Engineer: The binder covers a helical face and the neighbouring strand edge of an archaeal Activator of Hsp90 ATPase homologue 1/2-like C-terminal domain-containing protein.

The target is: MAKTLTVKQRYFIRAPIGKVFASLTQPRMLRRWFIASAQLSPRKGGNYTFTWHGGYHHSGKVLSYARDRTLSLSWPAFWKSKPLGMTRATFRLKTKDDGTILDLTHSGFRNSRPWIETYGGTCSGWAYFLTNLKSVLKQNKDLRSTYDNI

The starting 94-residue minibinder is: SALRRAIEQAERIADRDPGALLGIALYLLREAARVESMDPFEEALTAAVRRARDPELLRDLLEAVQNVVRSVGDPEIKRRYERVYERLRRRLRQ

Here is the predicted structure of the unmutated complex.
């Protein structure tokens, strides 16, 4: 069996769990911190498409959907614009104190060099975007705007 | 270059908006797997830490770097992020 790599990250977001979940699922909210536009059918088996500024986009399926608890998406991986295969990104939410714990698991990265590079970029990409989510929800401050998308 | 201009712009407004330098640091964090050197990232981080007036933003950056360090498999890249993490942790203790 091929061994795979997994991204595991955890964030505490001082915001209600419903708002955090809406930020992961609603196109209007996704535009505030993550992408340029989104379509997402909010149910298991639904389709989604994410489009970034500059026109790059990808599509997949909603693999699991439980309001305010879990969202799992199939996630195509690319290396230098070439497709590598499918991965799975899963968000799990729970309340804690005056906020929400967000756990990200992004699994299915294989061990070849293109996969390891994509894994590394995915690790740092999620850290970038999920920290921006915290800034948007707490301070209404989109950190992406300060570097002008160089 | 565009990165140099972005750093200079963020430094000009850092007193009013320390988040500008934090945003550049987070952008460089995202690009770390593709850069040959962490030097521009460390420059942006140093400026943000020096100018930061909001310890919560520093905690958010520490959280982000910690999440990357935990997930990175390549030893050379991991050591670079560990250096950033230790610098941030030391700053927050002061």
């Amino acid at each position: 069996m091929a061994k795979t790599l997994t991204v595991k990250q955890r964030y505490f977001i001082r915001a209600p769990i419903g708002k955090v979940f809406a930020s992961l699922t609603q196109p209007r909210m996704l535009r505030r911190w993550f992408i340029a536009s989104a379509q997402l059918s909010p149910r298991k088996g639904g389709n989604y498409t994410f489009t970034w500024h500059g026109g790059y986009h990808h599509s997949g399926k909603v693999l699991s959907y439980a309001r305010d608890r879990t969202l799992s998406l199939s996630w195509p991986a690319f290396w230098k614009s070439k497709p590598l295969g499918m991965t799975r990104a899963t968000f799990r939410l729970k309340t804690k104190d005056d906020g929400t714990i967000l756990d990200l698991t992004h699994s299915g990265f294989r061990n070849s060099r293109p996969w390891i590079e994509t894994y590394g970029g995915t690790c740092s990409g999620w850290a970038y975007f999920l920290t921006n989510l915290k800034s948007v929800l707490k301070q209404n401050k989109d950190l992406r705007s300060t570097y002008d998308n160089i | 270059s565009a990165l140099r201009r972005a750093i200079e712009q963020a430094e000009r407004i850092a007193d009013r908006d320390p988040g500008a330098l934090l945003g550049i640091a987070l952008y460089l964090l995202r690009e770390a797997a593709r850069v040959e050197s962490m030097d521009p990232f460390e420059e942006a981080l140093t400026a943000a830490v020096r100018r930061a007036r909001d310890p919560e933003l520093l905690r958010d950056l520490l959280e982000a770097v910690q999440n990357v360090v935990r997930s990175v498999g390549d030893p050379e890249i991991k050591r670079r992020y560990e250096r950033v993490y230790e610098r941030l942790r030391r700053r927050l203790r002061q």

Analyst: Binder helix 2 lies against the target's helices, while helix 4 follows the strand and reaches several basic side chains. All structures and effects here are computed, with none measured experimentally.

Engineer: The first step is Arg70Leu, in binder helix 4. What happens?

Analyst: It is predicted to be neutral. Arginine only grazes target Arg10, and leucine makes no lasting contact, so little seems at stake. We keep the starting design.

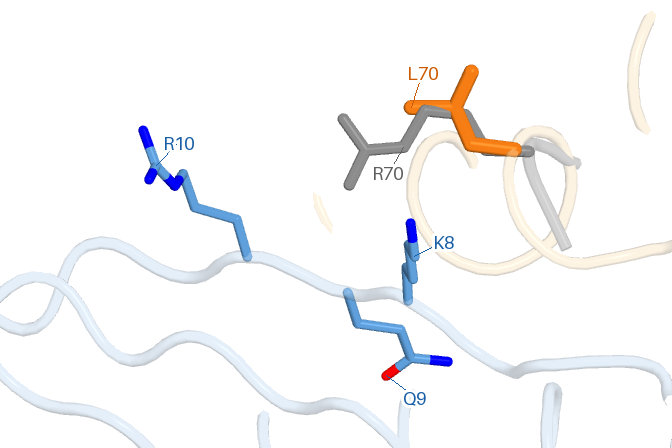
Arg70Leu beside target Lys8, Gln9 and Arg10, with the old side chain gray, the new one orange and target residues blue. Dashes in these pictures mark polar contacts in a single prediction; a bond that most other predictions lack is treated as absent in the text.

Engineer: And Glu63Met, in the same helix?

Analyst: The modelled interaction gets much weaker, and we discard it. Glutamate packs against target Tyr11, hydrogen-bonds to the Phe12 backbone and forms a salt bridge with Lys134. With methionine, no reliable binding arrangement emerges, plausibly because those polar links need the carboxylate.

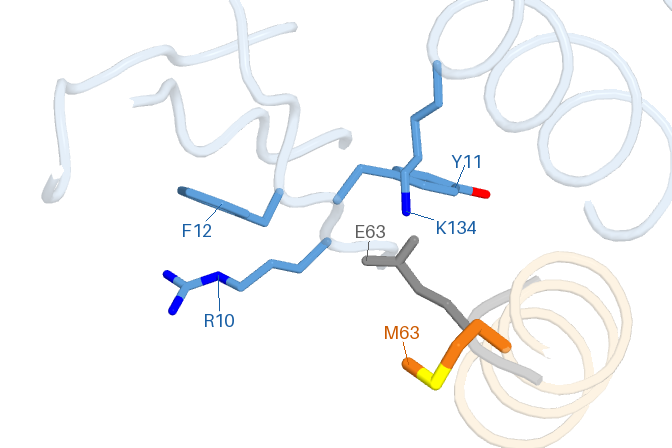
Glu63Met with target Arg10, Tyr11, Phe12 and Lys134.

Engineer: What about Asp17Ser, in a loop?

Analyst: That is predicted to be harmless, though not adopted. The salt bridge to target Lys141 gives way to a glancing touch, suggesting that this charge pair contributes little.

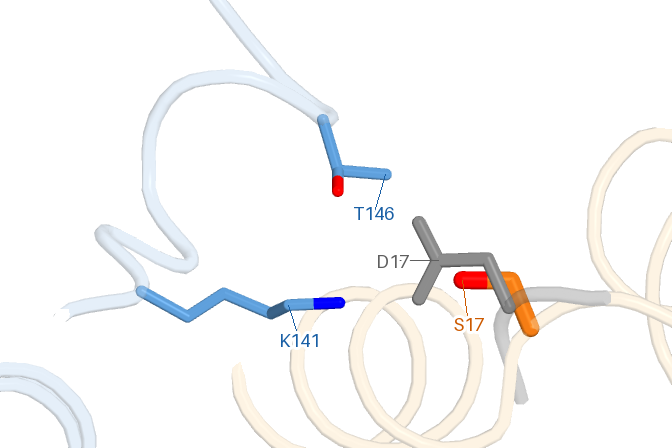
Asp17Ser near target Lys141 and Thr146.

Engineer: How does Asn67Trp fare in helix 4?

Analyst: It is predicted to be strongly deleterious, so asparagine stays. That residue rests on target Gln9 and Tyr11 and hydrogen-bonds to the Arg10 backbone. Tryptophan leaves the binder's placement uncertain; its ring probably cannot fit where the small amide meets the strand.

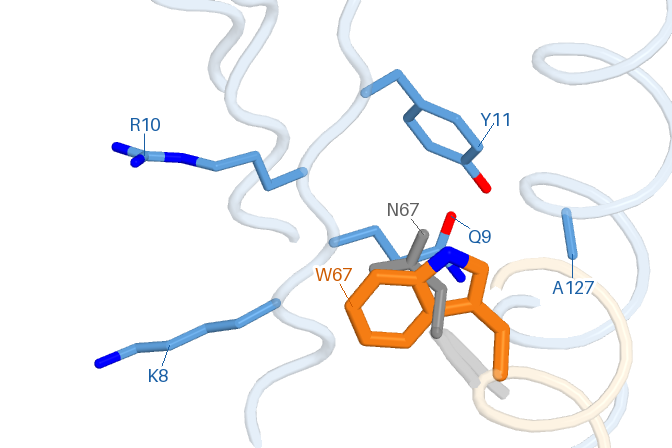
Asn67Trp with target Lys8 through Tyr11 and Ala127.

Engineer: Next is Ala48Val, in helix 3.

Analyst: The modelled interaction gets stronger, making this the current lead. Neither residue steadily touches the target, so contacts don't explain the gain. Valine might improve the binder's internal packing.

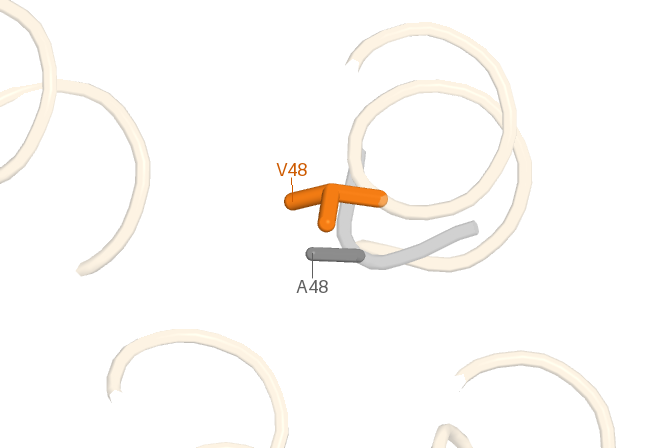
Ala48Val, with no target residue close enough to draw.

Engineer: What does Ala33Asn/Val35Pro/Ser71Gln do?

Analyst: The combination is predicted to be beneficial and carries forward. In the loop, Asn33 settles against target Gly120, which alanine merely brushes. Position 35, in helix 3, stays off the interface. In helix 4, the longer Gln71 keeps serine's packing on target Val7 and Cys123 and its hydrogen bond to the Lys8 backbone. It adds packing on Lys8, though its own backbone no longer bonds to Tyr119.

Elsewhere, binder Arg30 gains a backbone hydrogen bond to target Ser124, and binder Glu56 a salt bridge to target Arg14. No single change can take the credit.

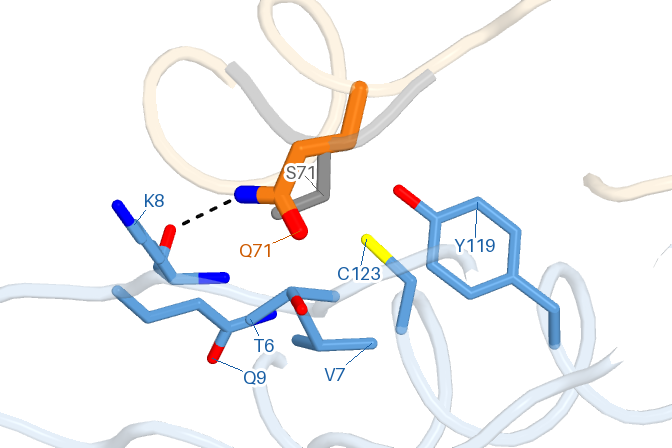
Ser71Gln with target Thr6 through Gln9, Tyr119 and Cys123.

Engineer: And Tyr27Phe/Leu29Lys/Arg30Lys, all in helix 2?

Analyst: Together they are predicted to be very harmful, and we drop them. Tyr27 packs on target Tyr147 and Ile150, whereas phenylalanine meets Tyr128 instead. Lys29, like leucine, skims Ser124 and Ala127. Lys30 retains Tyr128 but loses arginine's Phe129 packing and the backbone bond to Ser124. Arginine's flat guanidinium group may suit this aromatic patch better, but the effects cannot be separated.

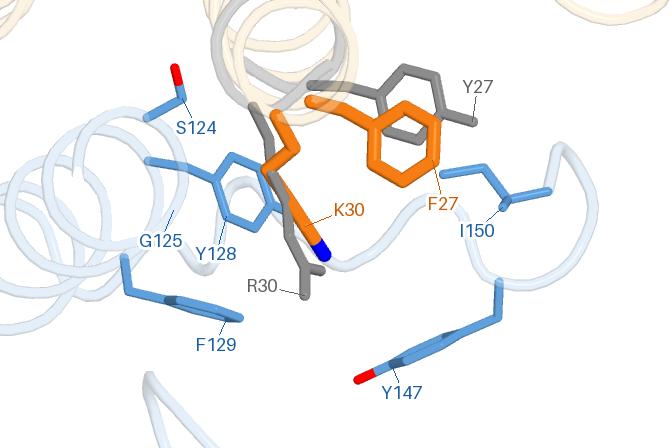
Arg30Lys and Tyr27Phe with target Ser124, Tyr128, Phe129, Tyr147 and Ile150.

Engineer: What comes of Ala6Gly/Leu29Phe/Glu63Val?

Analyst: A far weaker modelled interaction, so the current lead stands. In helix 1, Gly6 lacks the methyl group that rests on target Ile150. The backbone of Phe29 bonds to target Ser124, while that of binder Arg30 lets go. Val63 still packs on target Tyr11 but loses the Phe12 and Lys134 links. Given the earlier methionine result, losing glutamate is a likely contributor.

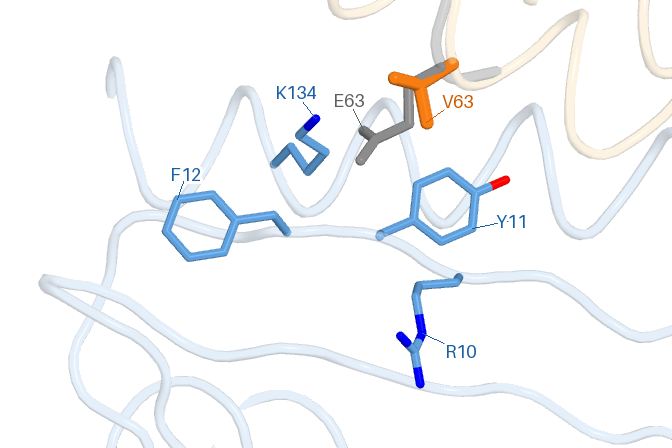
Glu63Val with target Arg10, Tyr11, Phe12 and Lys134.

Engineer: What does Glu63Met do on the current lead?

Analyst: Again it is predicted to be highly deleterious, and it is left out. Methionine just brushes target Arg10, giving up glutamate's Tyr11, Phe12 and Lys134 contacts. Binder Asn67 also switches from packing on Tyr11 to hydrogen-bonding with it. A hydrophobic side chain appears unable to replace the acid here.

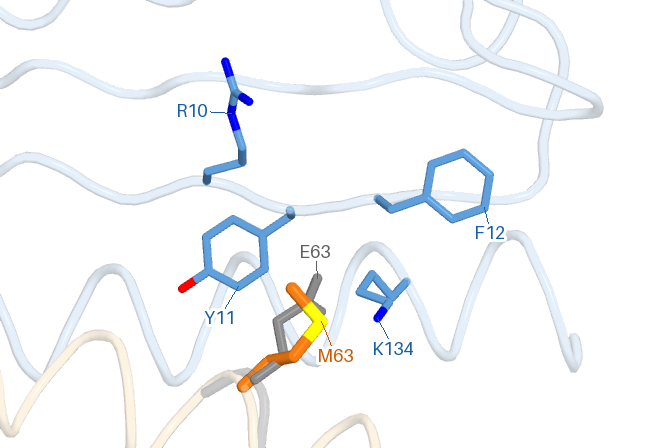
Glu63Met with target Arg10, Tyr11, Phe12 and Lys134.

Engineer: How about Val69Gly, in helix 4?

Analyst: This step is predicted to be helpful, and we keep it. Neither residue has a stable target contact, but binder Gln71 gains a hydrogen bond to the target's Thr6 backbone while losing its Cys123 packing. Glycine usually destabilizes helices, yet here it may let the helix end settle against the strand.

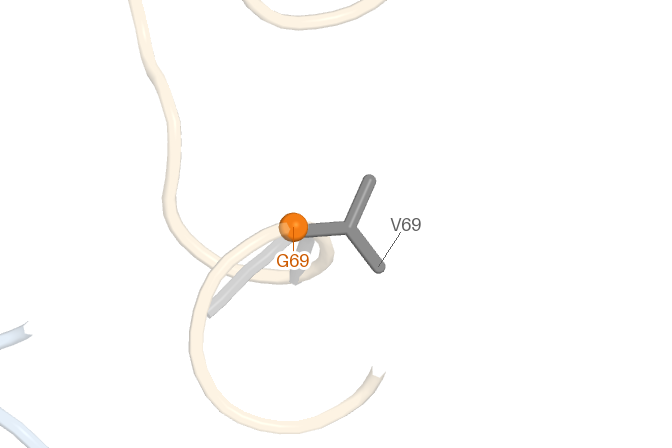
Val69Gly, with no target residue near enough to show.

Engineer: Then Gln9Ala/Val72Met?

Analyst: The modelled interaction strengthens, and both changes join the current lead. Binder position 9, in helix 1, is off the interface before and after. In the loop following helix 4, methionine reaches target Gly120 and Cys123, where valine makes no steady contact. Binder Leu29 also comes to rest on target Ala127. A long, flexible hydrophobe plausibly suits the space beside those small residues, though its effect isn't isolated.

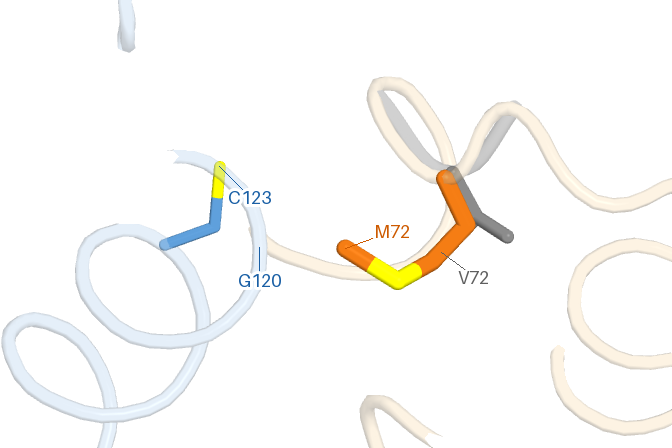
Val72Met with target Gly120 and Cys123.

Engineer: What is the effect of Phe41Leu, in helix 3?

Analyst: It is predicted to be severely harmful, so phenylalanine remains. Neither side chain engages the target. However, binder Leu29 loses target Ala127, and binder Asn33 loses a hydrogen bond it has by now formed with Ser124, although binder Ala9 picks up Ile150. The ring may support the binding face from within.

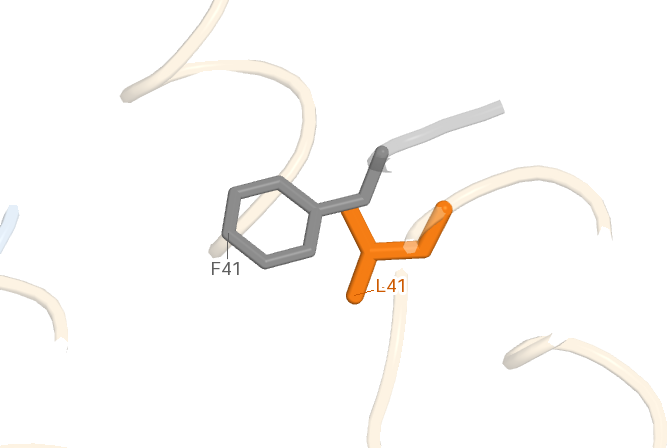
Phe41Leu, with no target residue within drawing range.

Engineer: And Asn67Ser?

Analyst: The modelled interaction gets weaker, and we retain asparagine. Serine still touches target Gln9 but loses Tyr11 and the bond to the Arg10 backbone. With tryptophan also faring poorly, this site seems to need the amide's particular size and reach.

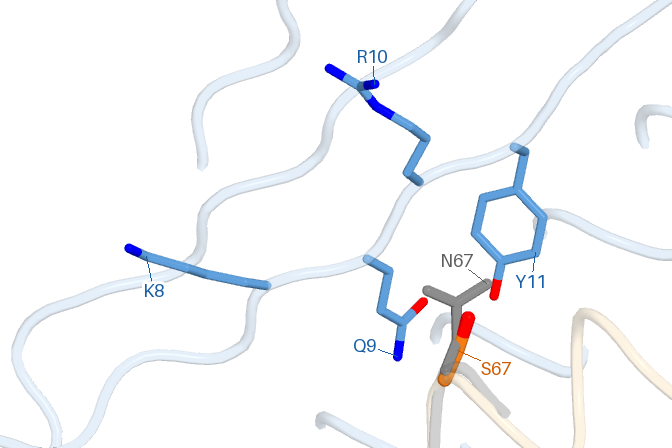
Asn67Ser with target Lys8, Gln9, Arg10 and Tyr11.

Engineer: How does Ile13Ala/Asn33Phe compare?

Analyst: The pair is predicted to be neutral and isn't carried forward. Position 13, in helix 1, has no lasting target contact either way. Phe33 gives up the hydrogen bond to target Ser124 but spreads across Glu117, Gly120 and Gly121, while binder Arg34 forms a salt bridge with Glu117. These gains and losses may cancel.

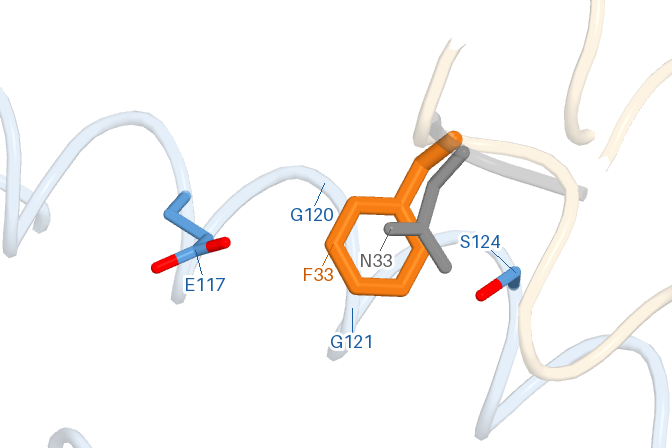
Asn33Phe with target Glu117, Gly120, Gly121 and Ser124.

Engineer: What about Ile24Val, in helix 2?

Analyst: The modelled interaction is essentially unchanged, and isoleucine stays. Packing shifts from target Ile150 to Tyr147, apparently an even trade of hydrophobic contacts.

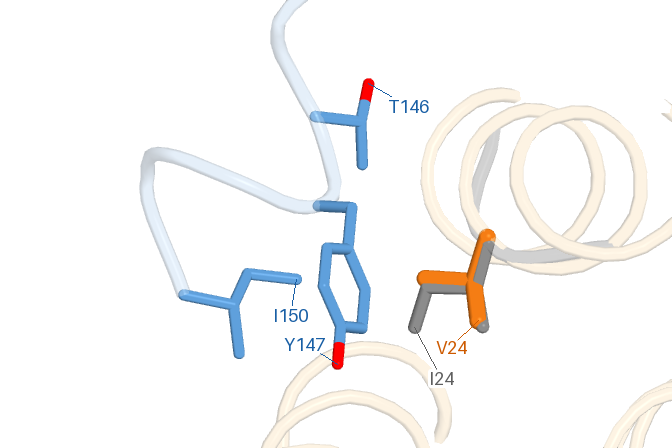
Ile24Val with target Thr146, Tyr147 and Ile150.

Engineer: Which design comes out best overall?

Analyst: The one carrying Gln9Ala/Ala33Asn/Val35Pro/Ala48Val/Val69Gly/Ser71Gln/Val72Met. Its modelled interaction is much stronger than the starting design's, and its interface is confidently predicted.

Its sequence is: SALRRAIEAAERIADRDPGALLGIALYLLREANRPESMDPFEEALTAVVRRARDPELLRDLLEAVQNVGRQMGDPEIKRRYERVYERLRRRLRQ

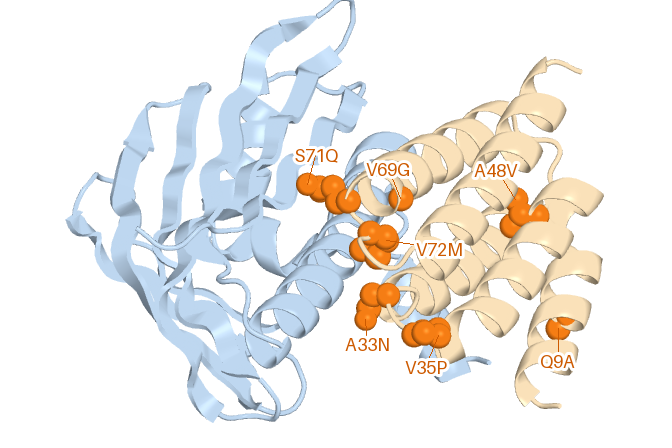
The final complex, with the target pale blue, the binder pale orange and side chains that differ from the start as orange spheres.

Engineer: So what does this target want from a binder?

Analyst: The predictions favor polar side chains that hydrogen-bond to the target strand's backbone. The clearest cases are binder Glu63, which also pairs with target Lys134, and Asn67. Gln71 extends that pattern, and Met72 covers target Gly120 and Cys123, though both arrive alongside other changes. Binder Glu56 and Asp60 complement target Arg14, Lys134 and Lys138, but are never varied.

On helix 2, the favored design sets Leu26, Tyr27 and Arg30 against the target's aromatic patch of Tyr128, Phe129 and Tyr147. Away from the interface, the predictions prefer Phe41, Val48 and Gly69, while binder positions 17, 24, 33 and 70 appear more tolerant.

They argue against hydrophobic replacements for Glu63, a much larger or a smaller residue at 67, shrinking Phe41, and replacing Tyr27, Leu29 and Arg30 together.